Scientist: The target is a bacterial S23 ribosomal protein: MSRKYQRLNVWQDAMELAEKVYLITRNFPDEERYGLSQQMRRASVSIASNIAEGSGRGTDKDFVRFLHMARGSLQELETQLFLSSRLAFHEELEKLSQDVDHIYAMLNNLIQALKSA

The starting design is a 94-residue minibinder: SVTKEEILAMSLEEQIEKAKRLAQRVKDLLDQIDALDADEDAEERAELTKQANEADGELLLVLHWSADNDEAIRRLNGETRELGRRVTEANRQQ

Folding the sequences together gives this model.
């Protein structure tokens, strides 16, 4: 853990969520390779990527903007987790929803702290 | 809430001490929340939960802007991951 963004717990949790999304989407039907599998992987990577990019910005206002984008990607992924669960592609909804809720709370708390500064 | 500039102006010892105080405050608030009845004490519990979220957010900022290579800052980051999950759980119980 050498860079500042890598020490953020929210970034670490987002990376772990992305790993879990990659693992569960490996078991999706092959016809979803360029459908839900690809879309969910992209959304999960975007969460961590936006956190890291926002951390590297020069102003708190820019950091907040990227944190909002990370939250948007998190909500997109959450929708896809519900949908893939309804389609019986995985059995991980409750476990992964807890990870999503946690990252959502951390993003909100960080955004509020930056705005209050 | 503390700014990036204020955190960067602190000595390493000041950064560590501030992070430890915030982590202890989050823990103390969570312990108080755990001692309350969800129905009989709902308004007090909501206020304490709001304060826990505010303290957690400030803790995240202090740890983020503190010195990169310090072992104590790294250890505090690791230790506070569980506090953050407890704050999330308190939010869910509102």

Where do they meet?

Colleague: The site is mostly helical. Binder helix 3 lies against target Met106, Asn109, Leu110, Ala113 and Leu114 and reaches Lys4, Leu8, Ser55 and Phe63. Binder helix 4 covers a more polar target surface, including Asn9, Asp13, Asp101 and His102. Structures and outcomes alike are computed rather than measured, with each effect resting on how a predicted interface is rated.

Scientist: With the starting design as the reference, what does p.Val2Lys + p.Asn77Gln do?

Colleague: It ranks about the same, so the reference stays. In helix 4, Gln77 keeps the backbone hydrogen bond to target Asn9 and adds one to the backbone of target Arg7. Lys2 only grazes the target, while binder Ser1 loses its contacts.

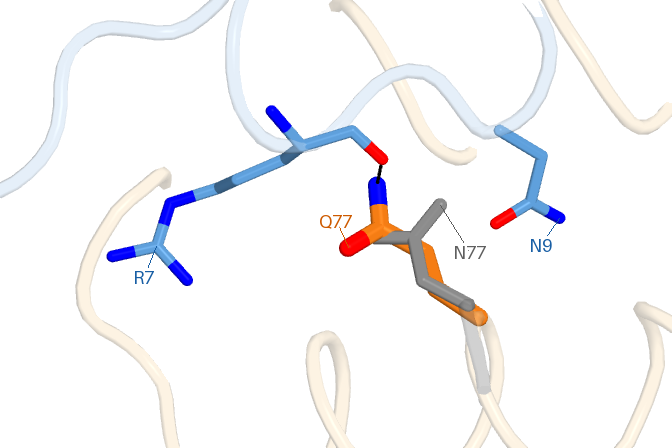
The p.Asn77Gln replacement, with the old side chain gray, the new one orange, and target Arg7 and Asn9 blue. The close-ups each come from a single predicted structure, whose polar contacts are dashed; the text goes by what most predictions agree on, which may be fewer bonds.

Scientist: And p.His64Glu + p.Arg74Lys?

Colleague: The modelled interface deteriorates sharply, leaving no reliable binding arrangement. Binder His64 nestles against target Lys4, Leu8 and Phe63 and hydrogen-bonds to Ser55, whereas binder Arg74 is peripheral. A carboxylate may suit that partly hydrophobic pocket poorly, though the replacements cannot be separated here.

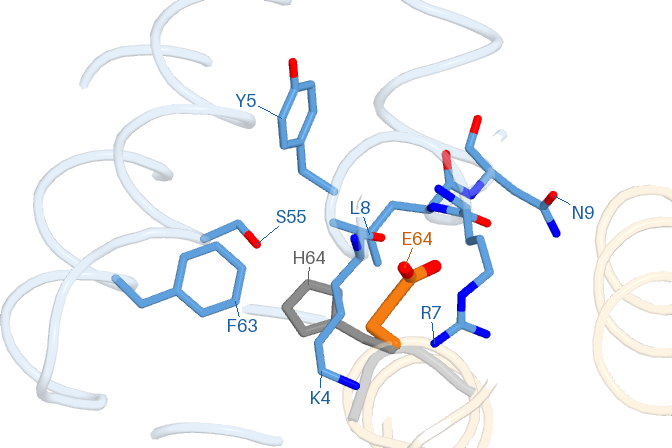
The p.His64Glu variant laid onto the reference pose, near target Lys4, Leu8, Ser55 and Phe63.

Scientist: What about p.Leu61Ile + p.Val87His?

Colleague: That candidate is expected to be a much weaker binder, and its placement is uncertain. Binder Leu61 fits against target Leu110, Ala113 and Leu114, and isoleucine's branch near the backbone could spoil that fit. The larger, polar His87 might also contribute.

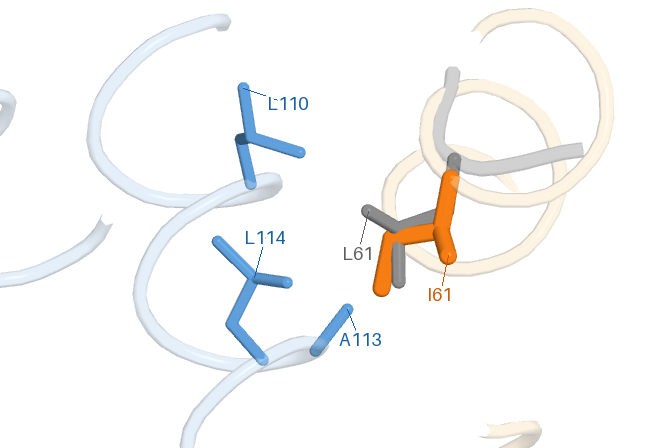
The p.Leu61Ile replacement beside target Leu110, Ala113 and Leu114.

Scientist: How does p.Asn91Tyr fare, in helix 4?

Colleague: It ranks far lower, without a dependable model of the complex. Binder Asn91 only brushes target Ala105. A bulky ring may not fit there, but the contacts do not settle the cause.

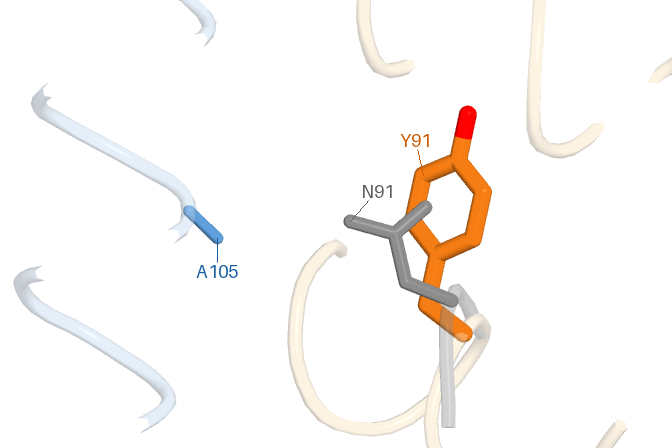
The p.Asn91Tyr replacement beside target Ala105.

Scientist: And p.Ser66Glu + p.Ile73Thr?

Colleague: The pair is predicted to destabilize the complex greatly, with no clear docking position. Binder Ser66, in a loop, hydrogen-bonds through its backbone to target Lys4, and binder Ile73 has no steady target contact. The damage may therefore be indirect, through the binder's own shape.

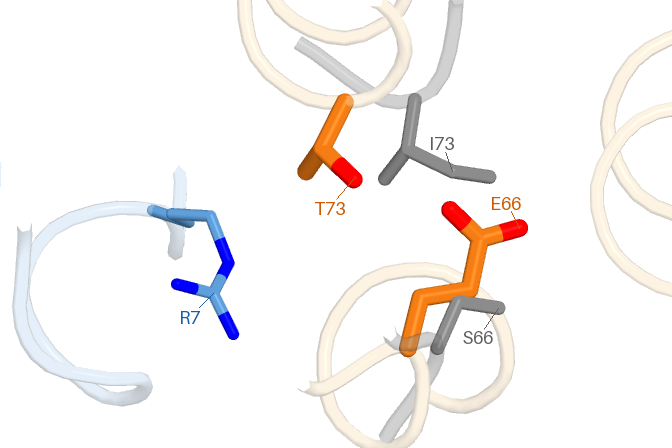
The p.Ser66Glu + p.Ile73Thr replacements with target Arg7.

Scientist: What happens with p.Gly57Thr, in helix 3?

Colleague: It is computed to be highly unfavorable, and the binder cannot be placed reliably. Gly57 sits just within reach of target Asn109, Leu110 and Ala113. Having no side chain probably lets the helices approach closely, which threonine would obstruct.

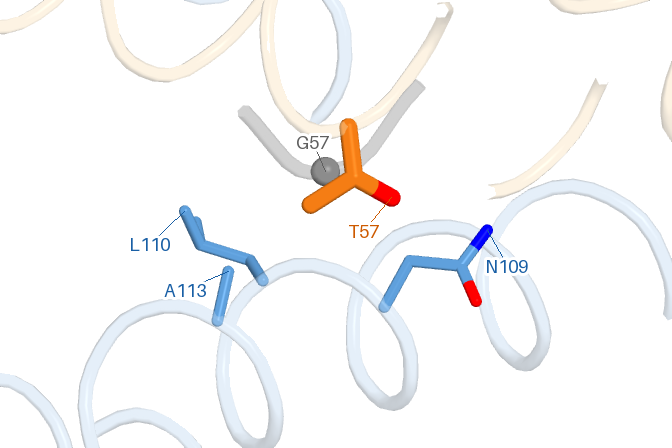
The p.Gly57Thr replacement facing target Asn109, Leu110 and Ala113.

Scientist: And p.His64Asp + p.Asn77Gln?

Colleague: This ranks lower. Binder Asp64 forms a salt bridge with target Lys4 and still touches Leu8, but gives up Ser55 and Phe63. Binder Trp65 and Ser66 lose contacts too. Gln77 behaves as in the earlier neutral pair, which suggests, without proving it, that the salt bridge cannot make up for the missing ring.

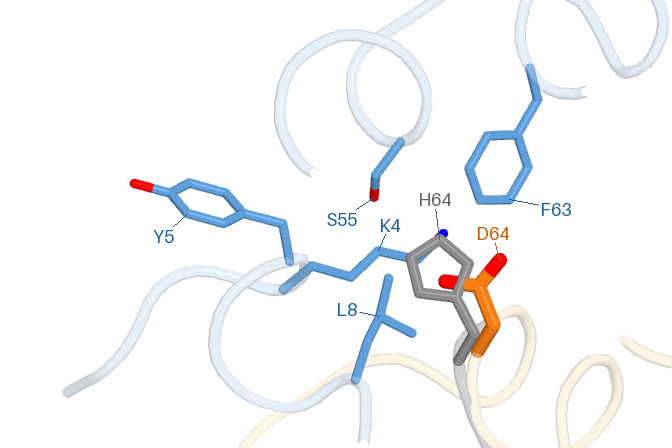
The p.His64Asp replacement among target Lys4, Leu8, Ser55 and Phe63.

Scientist: What does p.Val2Ser do?

Colleague: The ranking is essentially unchanged. This binder loop residue trades a glancing contact with target Ala117 for one with Asp60. Binder Ser1 again loses its contacts, so the tip of the chain seems to contribute little.

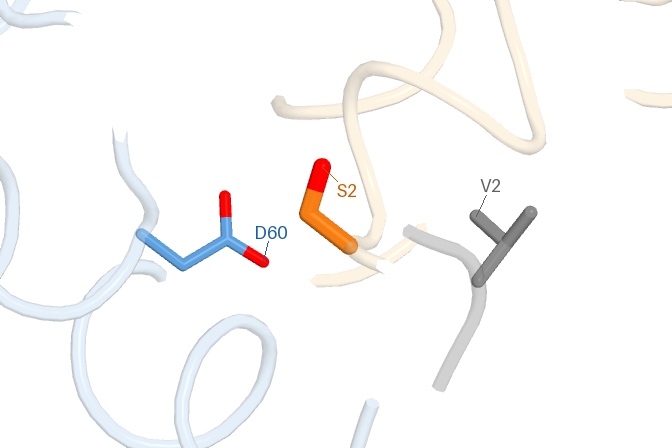
The p.Val2Ser replacement near target Asp60, with the old binder laid onto the new pose.

Scientist: And p.Ala67Tyr + p.Arg81Val?

Colleague: The modelled interface deteriorates severely, and no trustworthy arrangement emerges. Valine cannot reproduce binder Arg81's salt bridges to target Asp13 and Glu16, while Tyr67 adds bulk to a binder loop near target Lys4 and Arg7. Either could be responsible.

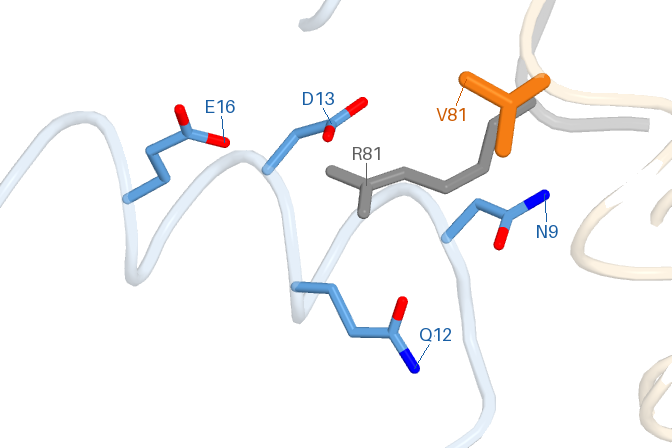
The p.Arg81Val replacement with target Asn9, Gln12, Asp13 and Glu16.

Scientist: How does p.Asp56Met fare, in helix 3?

Colleague: This candidate is expected to be a much stronger binder and becomes the reference. Binder Asp56 hydrogen-bonds to target Asn109, whereas Met56 rests against target Met106. The likely benefit is that a flexible, nonpolar side chain covers hydrophobic surface and avoids the cost of partly burying a charge.

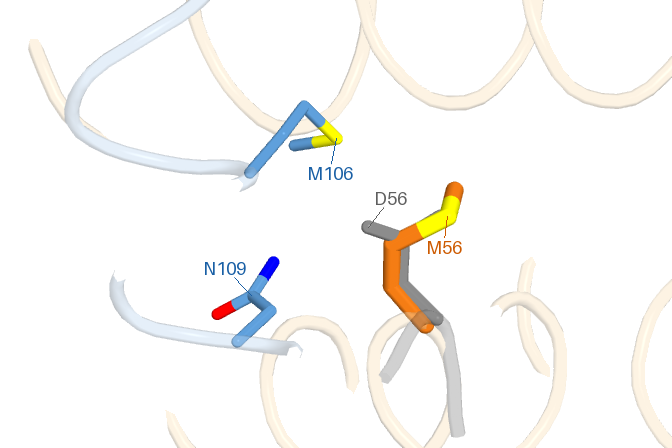
The p.Asp56Met replacement beside target Met106 and Asn109.

Scientist: With Met56 in place, what about p.His64Tyr + p.Arg81Lys?

Colleague: The pair is predicted to stabilize the complex, and both replacements join the reference. Binder Tyr64 keeps the contacts with target Lys4 and Leu8 and the hydrogen bond to Ser55. It also reaches target Phe63, which His64 no longer does in the Met56 design. Binder Lys81 stays against target Asn9 but exchanges the salt bridges for a hydrogen bond to target Gln12. The larger ring may fill the pocket better, though neither replacement can take sole credit.

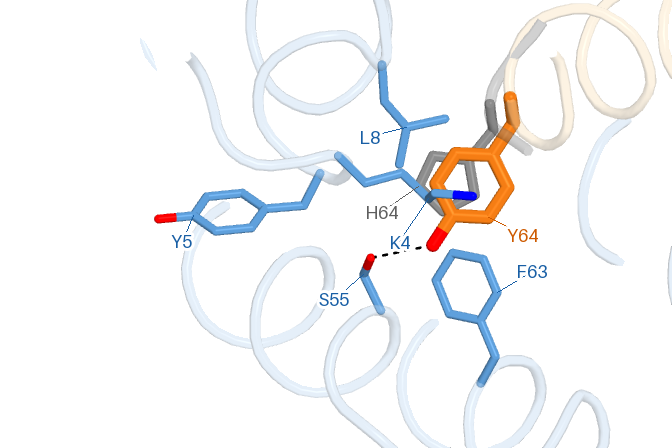
The p.His64Tyr replacement among target Lys4, Leu8, Ser55 and Phe63.

Scientist: And p.Asn77Thr?

Colleague: It is computed to be roughly neutral and is not kept. The hydrogen bond to target Asn9 survives. It uses the binder's backbone, which may explain why this position tolerates different side chains.

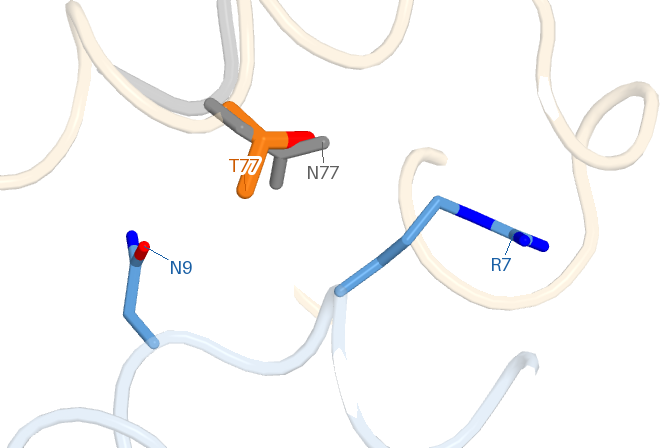
The p.Asn77Thr replacement near target Arg7 and Asn9.

Scientist: What does p.Leu61Met do?

Colleague: It ranks far lower. Binder Met61 still meets target Ala113 and Leu114 and reaches Ala117, but loses Leu110. Leucine's shape seems to matter beyond its hydrophobicity, which also fits the earlier isoleucine candidate.

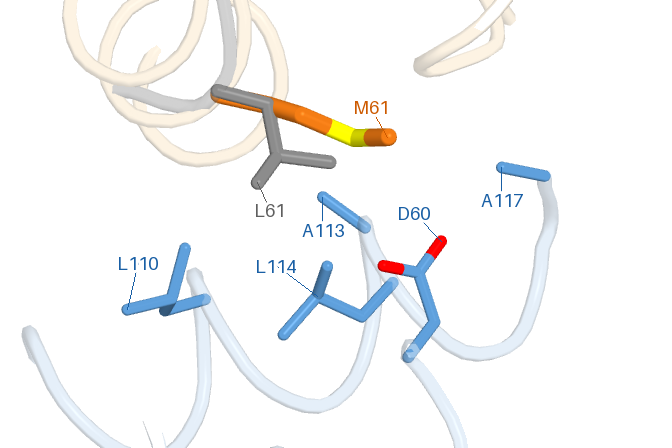
The p.Leu61Met replacement with target Leu110, Ala113, Leu114 and Ala117.

Scientist: And p.Arg85Thr + p.Thr88Asn, both in helix 4?

Colleague: Together they are computed to be strongly unfavorable. Binder Arg85 lies against target His102, which Thr85 scarcely reaches. Binder Asn88 still touches that histidine but lacks threonine's hydrogen bond to it and its contact with target Asp101. Binder Lys81 also changes partners. A looser hold around target His102 is a plausible cause, with each replacement's share unknown.

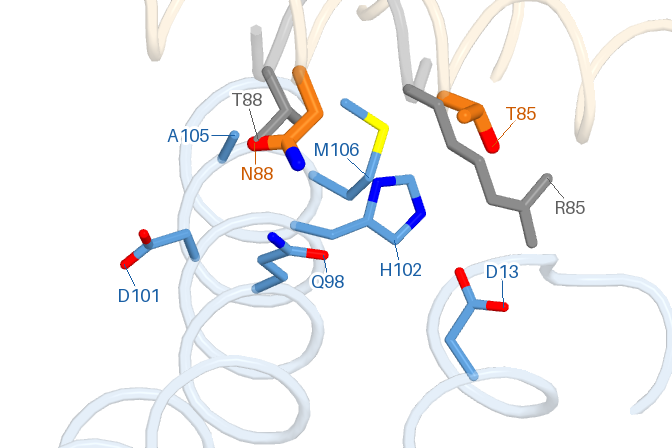
The p.Arg85Thr + p.Thr88Asn replacements near target Asp13, Asp101 and His102.

Scientist: What about p.Thr88Arg?

Colleague: It is predicted to destabilize the complex substantially. Binder Arg88 touches target Asp101 and His102, but loses the hydrogen bond and gains no salt bridge. On binder helix 3, Asn53 and Met56 lose their contacts with target Asn109 and Met106, so the long side chain may shift how the binder sits.

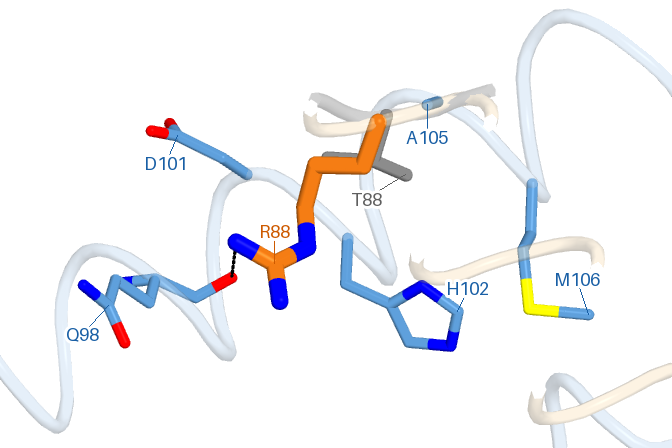
The p.Thr88Arg replacement with target Asp101, His102 and Met106.

Scientist: And p.Met56Phe + p.Gly84Pro?

Colleague: This is expected to be a far weaker binder. Both new residues contact target Met106, and Phe56 also meets target Asn109, while binder Lys81 loses its hold on target Asn9 and Gln12. Proline may distort helix 4, or the rigid phenyl ring may crowd the interface. Extra contacts need not mean a better fit.

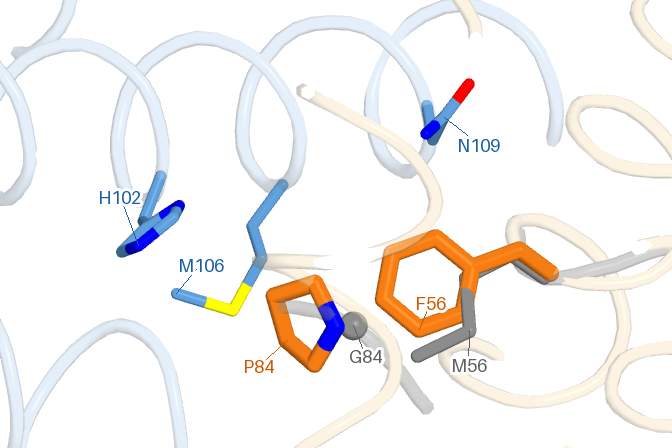
The p.Met56Phe + p.Gly84Pro replacements beside target His102, Met106 and Asn109.

Scientist: How does p.Met56Val fare?

Colleague: It ranks about level with the reference, so Met56 stays. Valine also rests against target Met106, suggesting that nonpolar contact matters more here than length. Binder Lys81 swaps its hydrogen bond to target Gln12 for a salt bridge with target Glu16.

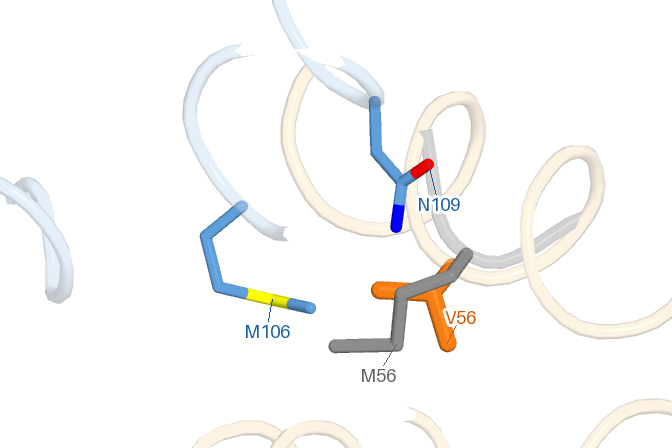
The p.Met56Val replacement beside target Met106 and Asn109.

Scientist: Which design is best overall?

Colleague: The one carrying p.Asp56Met + p.His64Tyr + p.Arg81Lys, which ranks far higher than the start and has a confidently predicted interface: SVTKEEILAMSLEEQIEKAKRLAQRVKDLLDQIDALDADEDAEERAELTKQANEAMGELLLVLYWSADNDEAIRRLNGETKELGRRVTEANRQQ

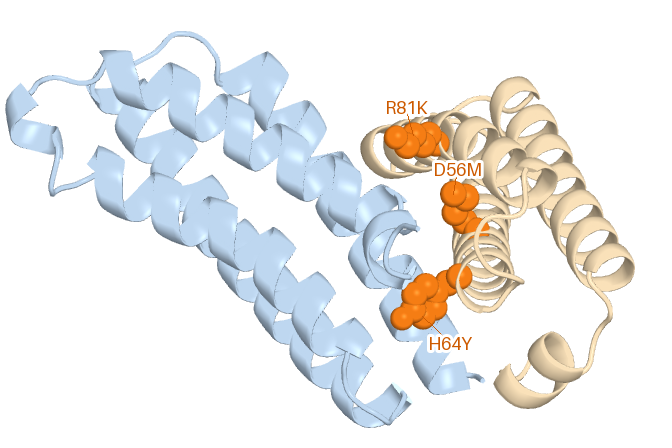
The final complex, with the target pale blue, the binder pale orange, and p.Asp56Met + p.His64Tyr + p.Arg81Lys as orange spheres.

Scientist: So what does this target want from a binder?

Colleague: On binder helix 3, the predictions favor close, largely nonpolar packing: methionine or valine at 56 against target Met106, glycine at 57, and leucine at 61 against target Leu110, Ala113 and Leu114. At 64 they favor a ring that can hydrogen-bond to target Ser55, with tyrosine ranking best when paired with binder Lys81. Binder Asn53 adds a hydrogen bond to target Asn109.

On helix 4, the favored side chains are polar: Lys81 by target Asn9 and Gln12, Arg85 and a small, hydrogen-bonding Thr88 at target His102, and Arg92 opposite target Asp101. Binder positions 2 and 77 appear tolerant.

The predictions argue against binder Asp56, Thr57, Met61, Arg88 and Tyr91. Acids at 64 and proline at 84 also look risky, although that evidence comes only from paired replacements.